The surface that the nanobody covered ran across helices and adjoining loops of a bacterial addiction module antidote protein of the HigA family. It combined aliphatic and aromatic side chains with a glutamate and several polar residues, and extended to the target's N-terminal segment.

Target sequence: MSRPAVHPGKILAGELLQLGVSPTELSRLINVPPNRITQIIHGRRNITGDTALRLGHWFRNSAQFWLNLQSAYDISLAEEKAGDEIEKLPVRGDPANTSESPHQRRKMGGGR

Starting nanobody sequence: EVQLVESGGGLVQPGGSLRLSCAASGRIPDINTMAWYRQAPGKGRELVAGIILLALKDYADSVKGRFTISRDNAKNTLYLQMNSLRPEDTAVYYCAAHKLGGLDSPYFRESEFDYWGQGTLVTVSS

Predicted starting complex, target first:
């Protein structure tokens, strides 16, 4: 049953279809440019805080709901791309982490 | 607070159909995600179908094409239409709901549901 998260724009598009509200009408109702809504629906634009607040207000839920959908998508996409690689990385407290050479130097005096 | 009450369970012959209902009381706009789970005798509880808001739906592979989840916000009710029932569908079916406030993915992880119904028994037997 564990399915990858979908772009929140797919969820938004499905909701608008069920409600009989066009993306253009939604953009008018929440006072954003129409391109913002259509780009989100097509997965070309992520939901940010401002959009999440406006959607949460209109849908009578919360900005946090929409941001959680975005976060789930971002993590799911990253896991698909690099999950196996990331699982092989060291974790904090692994003895291998403490064996790194102490002789590695950094240049002092930032900005110069 | 949200309370969930399931109904519609019963005894049905293989190949038959049932429609489960889950009446929700309380603050429905705060409930974004709902699901049906089931628990057969001697087994763990498993996800059957999940829904986010009205349109995003997902199903266990074992029930795809046979079961349909839906939600009626006007009546605050979650439904599960079960067609082509098989003996292995025999279980207690539970309605679950949660608010997606700060929860991790995936959407339908059992431990993240805040509210659970008492369950309704579905028996598929000749």
């Amino acid at each position: 049953m564990s399915r990858p998260a979908v772009h929140p724009g797919k969820i938004l598009a499905g909701e608008l279809l069920q409600l009989g509200v066009s993306p253009t009408e939604l953009s008018r109702l929440i006072n954003v440019p129409p391109n913002r809504i259509t780009q989100i629906i097509h997965g070309r634009r992520n939901i940010t805080g401002d959009t999440a607040l406006r959607l949460g207000h209109w849908f009578r839920n919360s900005a946090q709901f929409w941001l959680n959908l975005q976060s789930a998508y971002d993590i799911s996409l990253a896991e698909e791309k690099a999950g196996d690689e990331i699982e092989k990385l060291p974790v904090r407290g692994d003895p291998a982490n403490t064996s790194e050479s102490p002789h590695q130097r950094r240049k002092m005096g930032g900005g110069r | 607070e949200v309370q969930l009450v399931e109904s519609g369970g019963g005894l049905v012959q293989p190949g038959g159909s049932l429609r489960l209902s889950c009446a929700a009381s309380g603050r429905i706009p705060d409930i974004n995600t709902m699901a049906w789970y089931r628990q057969a005798p001697g087994k763990g509880r498993e996800l059957v179908a999940g829904i986010i808001l009205l349109a995003l739906k997902d199903y266990a592979d074992s029930v795809k094409g046979r079961f349909t989840i839906s939600r009626d916000n006007a009546k605050n009710t979650l439904y599960l239409q079960m067609n082509s029932l098989r003996p292995e569908d025999t279980a207690v079916y539970y309605c679950a709901a949660h608010k997606l406030g700060g929860l991790d993915s995936p959407y339908f992880r059992e431990s993240e549901f805040d509210y659970w119904g008492q369950g309704t028994l579905v028996t598929v037997s000749s």

All structures were predicted, and each effect came from comparing modelled interfaces rather than from measurement. Numbering ran sequentially along each chain, without an antibody scheme.

At the start, the binder's N32 (CDR1), I52 and L53 (CDR2) and L100 (CDR3) gathered around target F65. The backbone of binder L54 and A55 hydrogen-bonded to target E15, and binder Y107 to the backbone of target V6. Each variant was built on and compared with the best design so far, called the parent.

A55N changed a CDR2 alanine that lay against target G14 and E15. The resulting complex was predicted to be looser than the parent's. The asparagine kept the backbone bond and added a hydrogen bond to target Q18, but stopped packing against E15. The new polar contact apparently did not make up for the alanine's close fit.

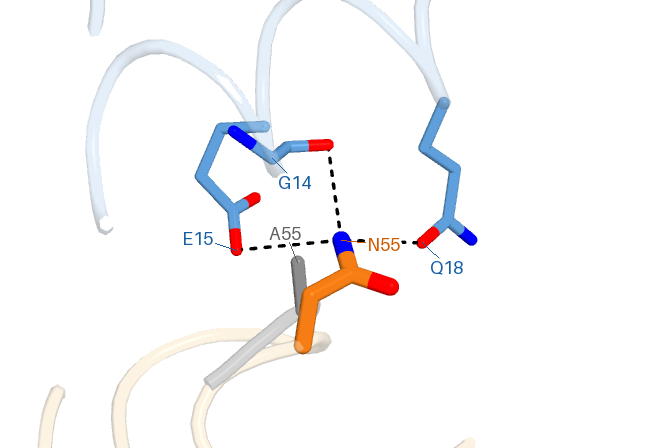
A55N beside target G14, E15 and Q18, with the old side chain gray, the new one orange and target residues blue. Dashes in these pictures mark polar contacts in a single prediction; only those that persist from model to model count as bonds in the text.

N32T/G50R/L56R replaced the asparagine bonded to target N61, a CDR2 glycine without a steady contact, and a CDR2 leucine resting on target I11. As a result, computed affinity fell sharply. The binder could not be placed reliably. Two arginines may have been too much bulk and charge near a nonpolar patch, though no change was isolated.

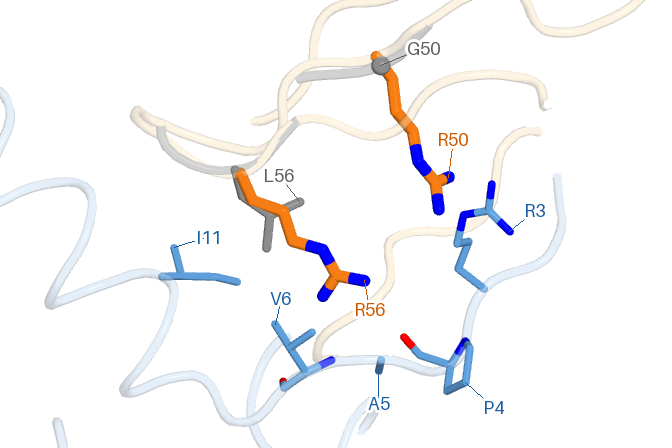
L56R and G50R, laid onto the parent's pose, with target R3, P4, A5, V6 and I11.

P106D changed a CDR3 proline that only grazed target S2 and R3. Predicted affinity improved, and the variant became the parent. The aspartate made no steady contact, and binder Y107 lost its packing against target L69, so the contacts did not explain the gain. A shift in loop shape or distant attraction to target R3 was possible.

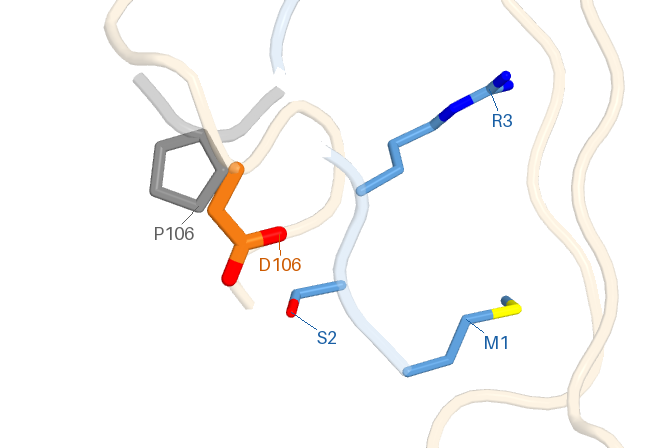
P106D with target M1, S2 and R3.

L53R/A55W replaced the leucine nestled against target E15, F65 and W66, and the alanine on target G14. Modelled binding was about the same, and the parent stayed. R53 formed a salt bridge with target E15 but lost W66, while W55 spread over target K10, I11 and G14. Binder L100 also left target F65, so gains and losses may have cancelled.

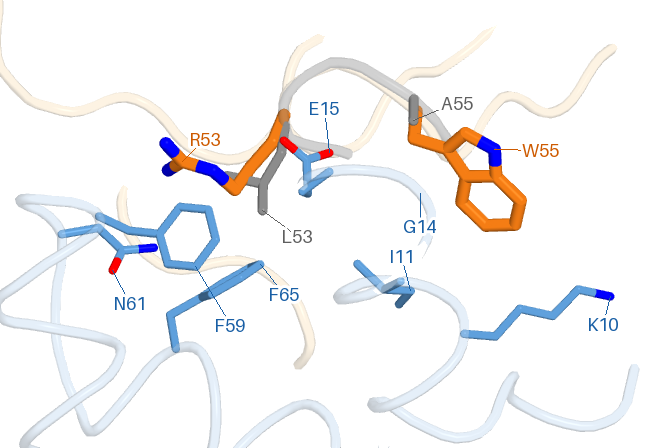
L53R/A55W with target residues including K10, I11, E15 and F65.

A55L/Y107W enlarged the same alanine and replaced the tyrosine that touched target R3 and A5 and bonded to the V6 backbone. The pair was predicted to reduce affinity greatly. No dependable pose emerged. Tryptophan lacks the tyrosine hydroxyl and leucine needs more room than alanine, but neither could be singled out as the cause.

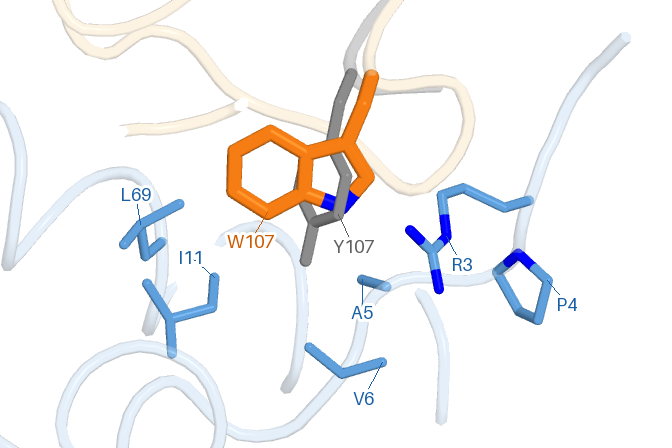
Y107W, laid onto the parent's pose, with target residues including R3, A5, V6 and L69.

L100N/D104Y/S105F altered CDR3, where L100 lay against target Q64 and F65, D104 brushed target A72, and S105 sat on target A5. Next to the parent, this variant was expected to bind worse. Y104 reached target I75 and F105 reached target S76, but N100 made only glancing contacts, and binder G101 lost its backbone bond to target N68. The added aromatic packing probably could not offset those losses.

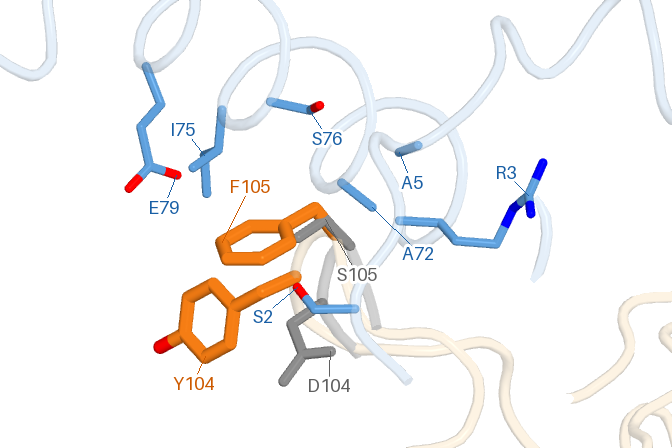
S105F and D104Y with target residues including A5, A72, I75 and S76.

L54F/D104G changed the CDR2 leucine lying along target Q18 and the aspartate near target A72. The modelled complex was likely looser than the parent's. F54 kept its backbone bond to target E15 but left Q18, and G104 remained marginal. Binder L100 and G101 lost their holds on target F65 and N68, respectively, perhaps because glycine made CDR3 more flexible.

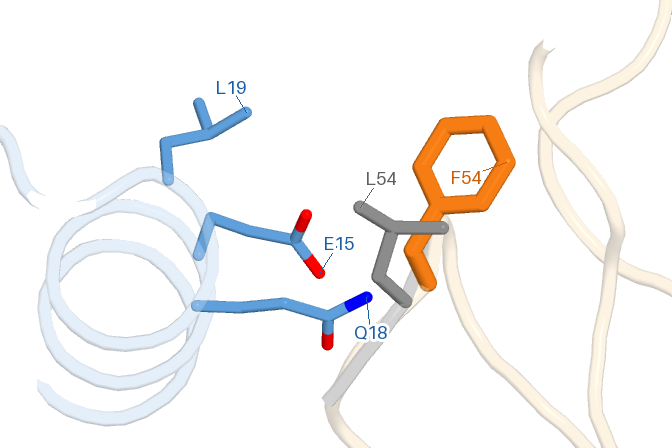
L54F with target E15, Q18 and L19.

N32Y/L53Y/S105L enlarged two residues that touched target F65, along with the serine on target A5. Predicted affinity dropped steeply as a result. The pose was too uncertain to read contacts from. Two tyrosines might have crowded the space around target F65.

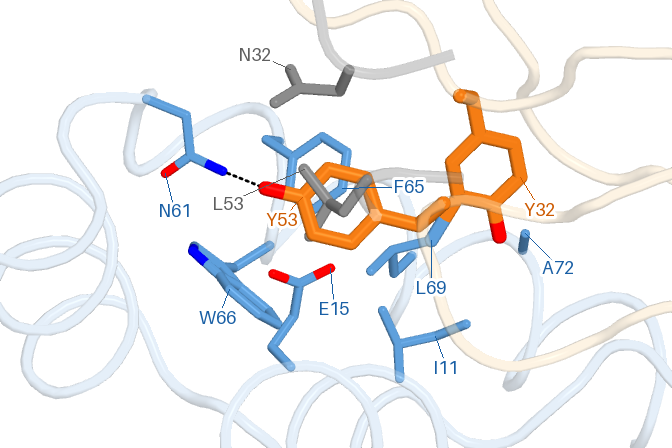
L53Y and N32Y with target residues including E15, N61, F65 and W66.

D30N/L53R neutralized a CDR1 aspartate that skimmed target R60, N61 and S62, and again replaced the leucine on target E15, F65 and W66. Computed affinity was reduced. N30 stayed peripheral, R53 again traded target W66 for a salt bridge with E15, and binder L100 left target F65. This suggested that the arginine carried a cost, which A55W may have masked earlier.

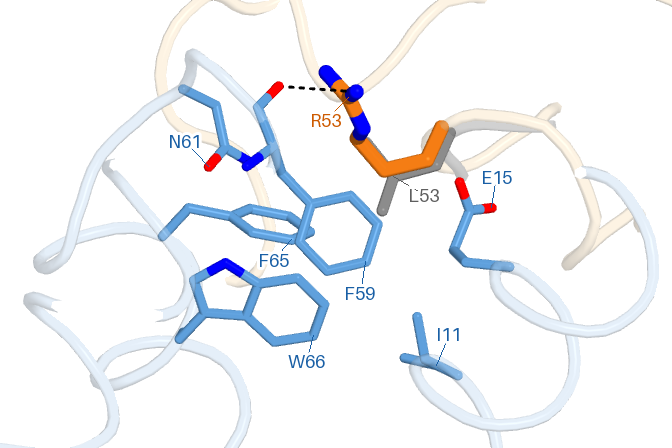
L53R with target residues including E15, F65 and W66.

D58Y/S105D replaced a CDR2 aspartate that touched target M1 and formed a salt bridge with target R3, together with the serine on target A5. Binding was predicted to be much weaker. Y58 found no steady partner, and D105 stayed on target A5 but sat close to target E79. Losing an attraction while adding a repulsion was the likely reason.

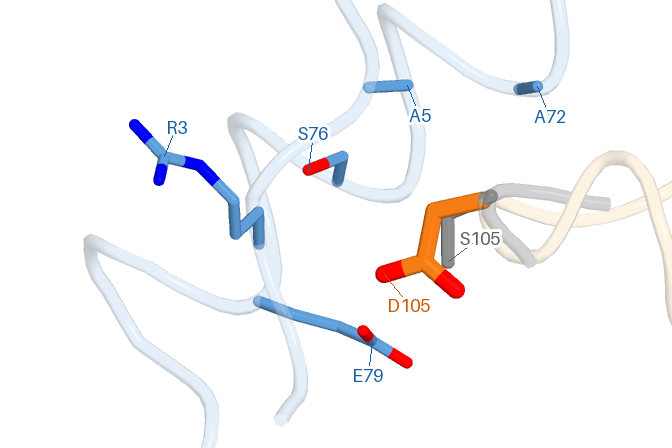
S105D with target R3, A5, A72, S76 and E79.

L53G/S105R removed the side chain resting on target E15, F65 and W66, and put a positive charge at the position beside target A5. These substitutions greatly reduced modelled affinity. R105 met target I75 and formed a salt bridge with E79, but G53 scarcely reached the target. The pose shifted, separating binder N32 from target N61 and binder L100 from target F65. The salt bridge apparently could not replace the missing hydrophobic packing.

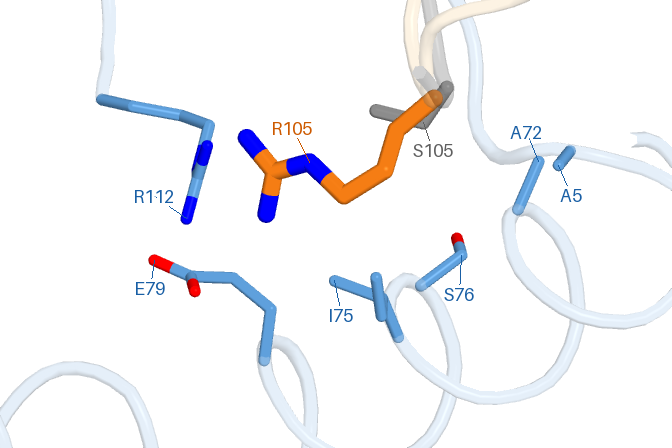
S105R with target residues including A5, I75, S76 and E79.

G101R changed the CDR3 glycine whose backbone bonded to target N68. Compared with the parent, the variant was predicted to bind worse. The arginine only grazed target F65 and N68, the backbone bond disappeared, and binder L100 slipped off target F65. The loop seemed to have rearranged without gaining a useful side-chain contact.

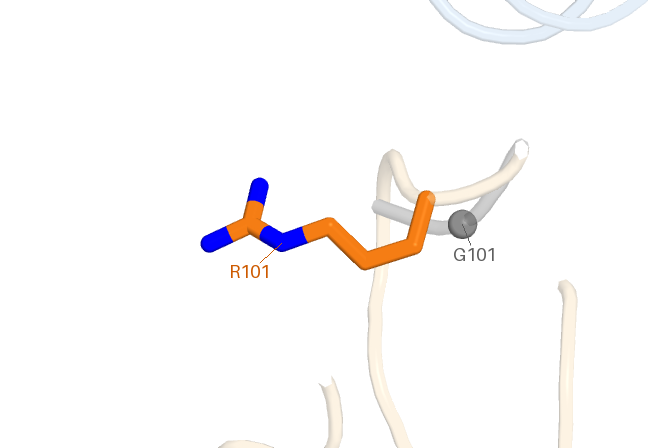
G101R, with no target residue close enough to be drawn.

G102K/L103Q changed a CDR3 glycine lightly touching target N68, L69 and A72, and a leucine just reaching target N68. The predicted complex was looser than the parent's. K102 remained marginal, while Q103 packed against and hydrogen-bonded to target N68. Binder L100 again lost target F65, which may have outweighed the new bond.

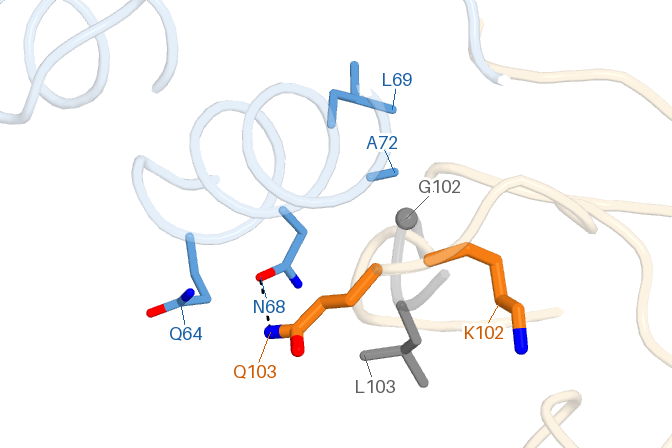
L103Q and G102K with target Q64, N68, L69 and A72.

L56Y/G101R replaced the leucine on target I11 and the glycine bonded to target N68. With these changes, computed affinity increased, and both were carried into the new parent. Y56 covered target V6 as well as I11, whereas R101 only brushed target N68. Because G101R alone had done worse on the same parent, the gain pointed to L56Y, whose ring probably covered this nonpolar patch better.

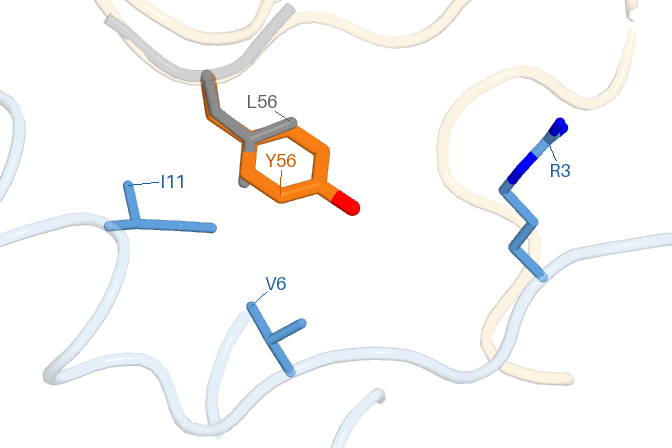
L56Y with target R3, V6 and I11.

L54K changed the leucine that lay along target Q18 and bonded through its backbone to target E15. Predicted binding was about the same, so the parent was kept. The lysine preserved the bond but left target Q18, and binder L100 lost packing against target N68 and L69. The backbone at position 54 seemed to matter more than its side-chain contact.

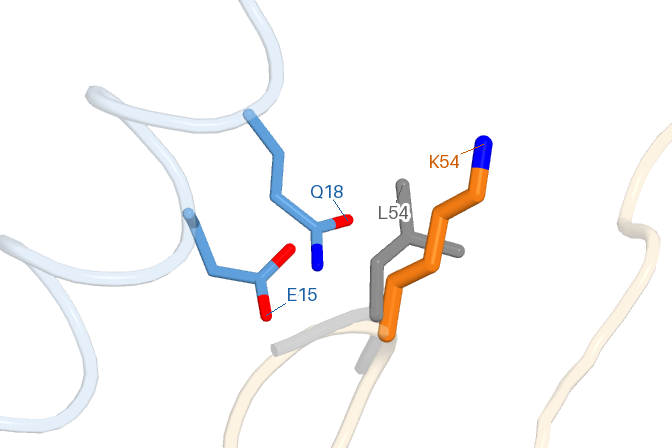
L54K with target E15 and Q18.

L53H changed only the leucine set against target E15, F65 and W66. The substitution was predicted to reduce affinity severely. Histidine hydrogen-bonded to target E15 and still touched F65, but lost W66. Binder N32 and L100 also lost their bonds to target N61 and N68, respectively. A polar ring appeared to be a poor substitute for leucine against these aromatic residues.

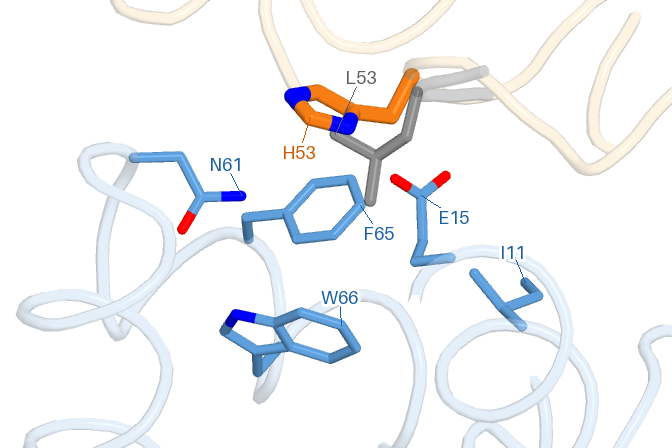
L53H with target I11, E15, N61, F65 and W66.

Y56F/S105Q/Y107W changed the tyrosine on target V6 and I11, the serine now on target S76, and the tyrosine that touched target A5 and L69 and bonded to the V6 backbone. Next to the parent, this variant was expected to bind better, and all three changes were kept. Q105 took over the bond to the target V6 backbone and packed against V6, A72 and S76. W107 rested on target V6, F56 stayed on target I11, and binder G102 gained a backbone-to-backbone bond with target A72. Binder N32 lost its bond to target N61, and binder D58 its packing on target R3. Glutamine may have freed position 107 from hydrogen bonding, although the changes were not separated.

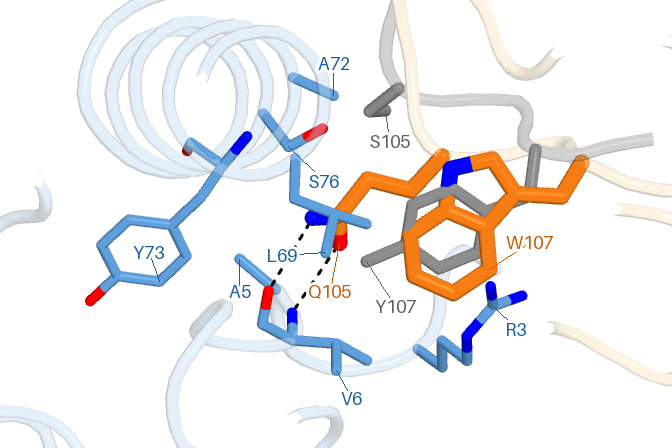
S105Q and Y107W with target residues including V6, L69, A72 and S76.

That variant was the best design overall. It differed from the start by L56F/G101R/S105Q/P106D/Y107W, had a confidently modelled interface, and was predicted to bind far better than the starting nanobody.

Final sequence: EVQLVESGGGLVQPGGSLRLSCAASGRIPDINTMAWYRQAPGKGRELVAGIILLAFKDYADSVKGRFTISRDNAKNTLYLQMNSLRPEDTAVYYCAAHKLRGLDQDWFRESEFDYWGQGTLVTVSS

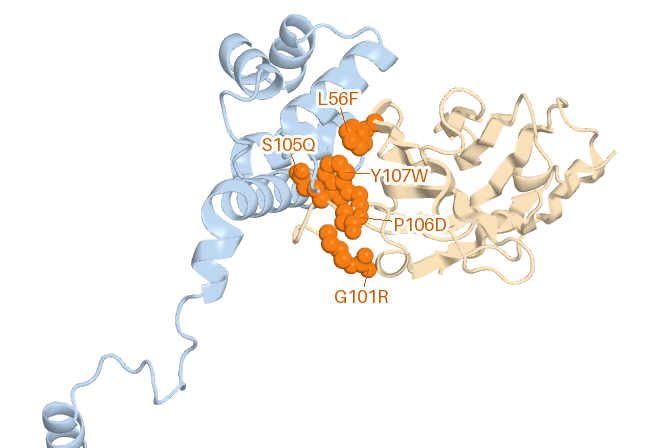
The final complex, with the target pale blue, the binder pale orange and side chains that differ from the start as orange spheres.

Taken together, the predictions favored a binder that surrounded target F65 with N32, I52, L53 and L100. Leucine at 53 was the clearest preference, since no replacement with a readable pose kept its packing on target W66. They also favored a CDR2 backbone bonded to target E15 at positions 54 and 55, and an aromatic ring at 56 over target I11. In CDR3, the preferred combination had backbone bonds from L100 and G102 to target N68, S71 and A72, a neutral glutamine at 105 spanning target V6 and S76, aspartate at 106, and tryptophan at 107 against target V6. The predictions disfavored polar residues or glycine at 53, asparagine at 55, and losing D58 while placing an acid near target E79. New hydrogen bonds or salt bridges generally did not pay when they cost packing around target F65 and W66.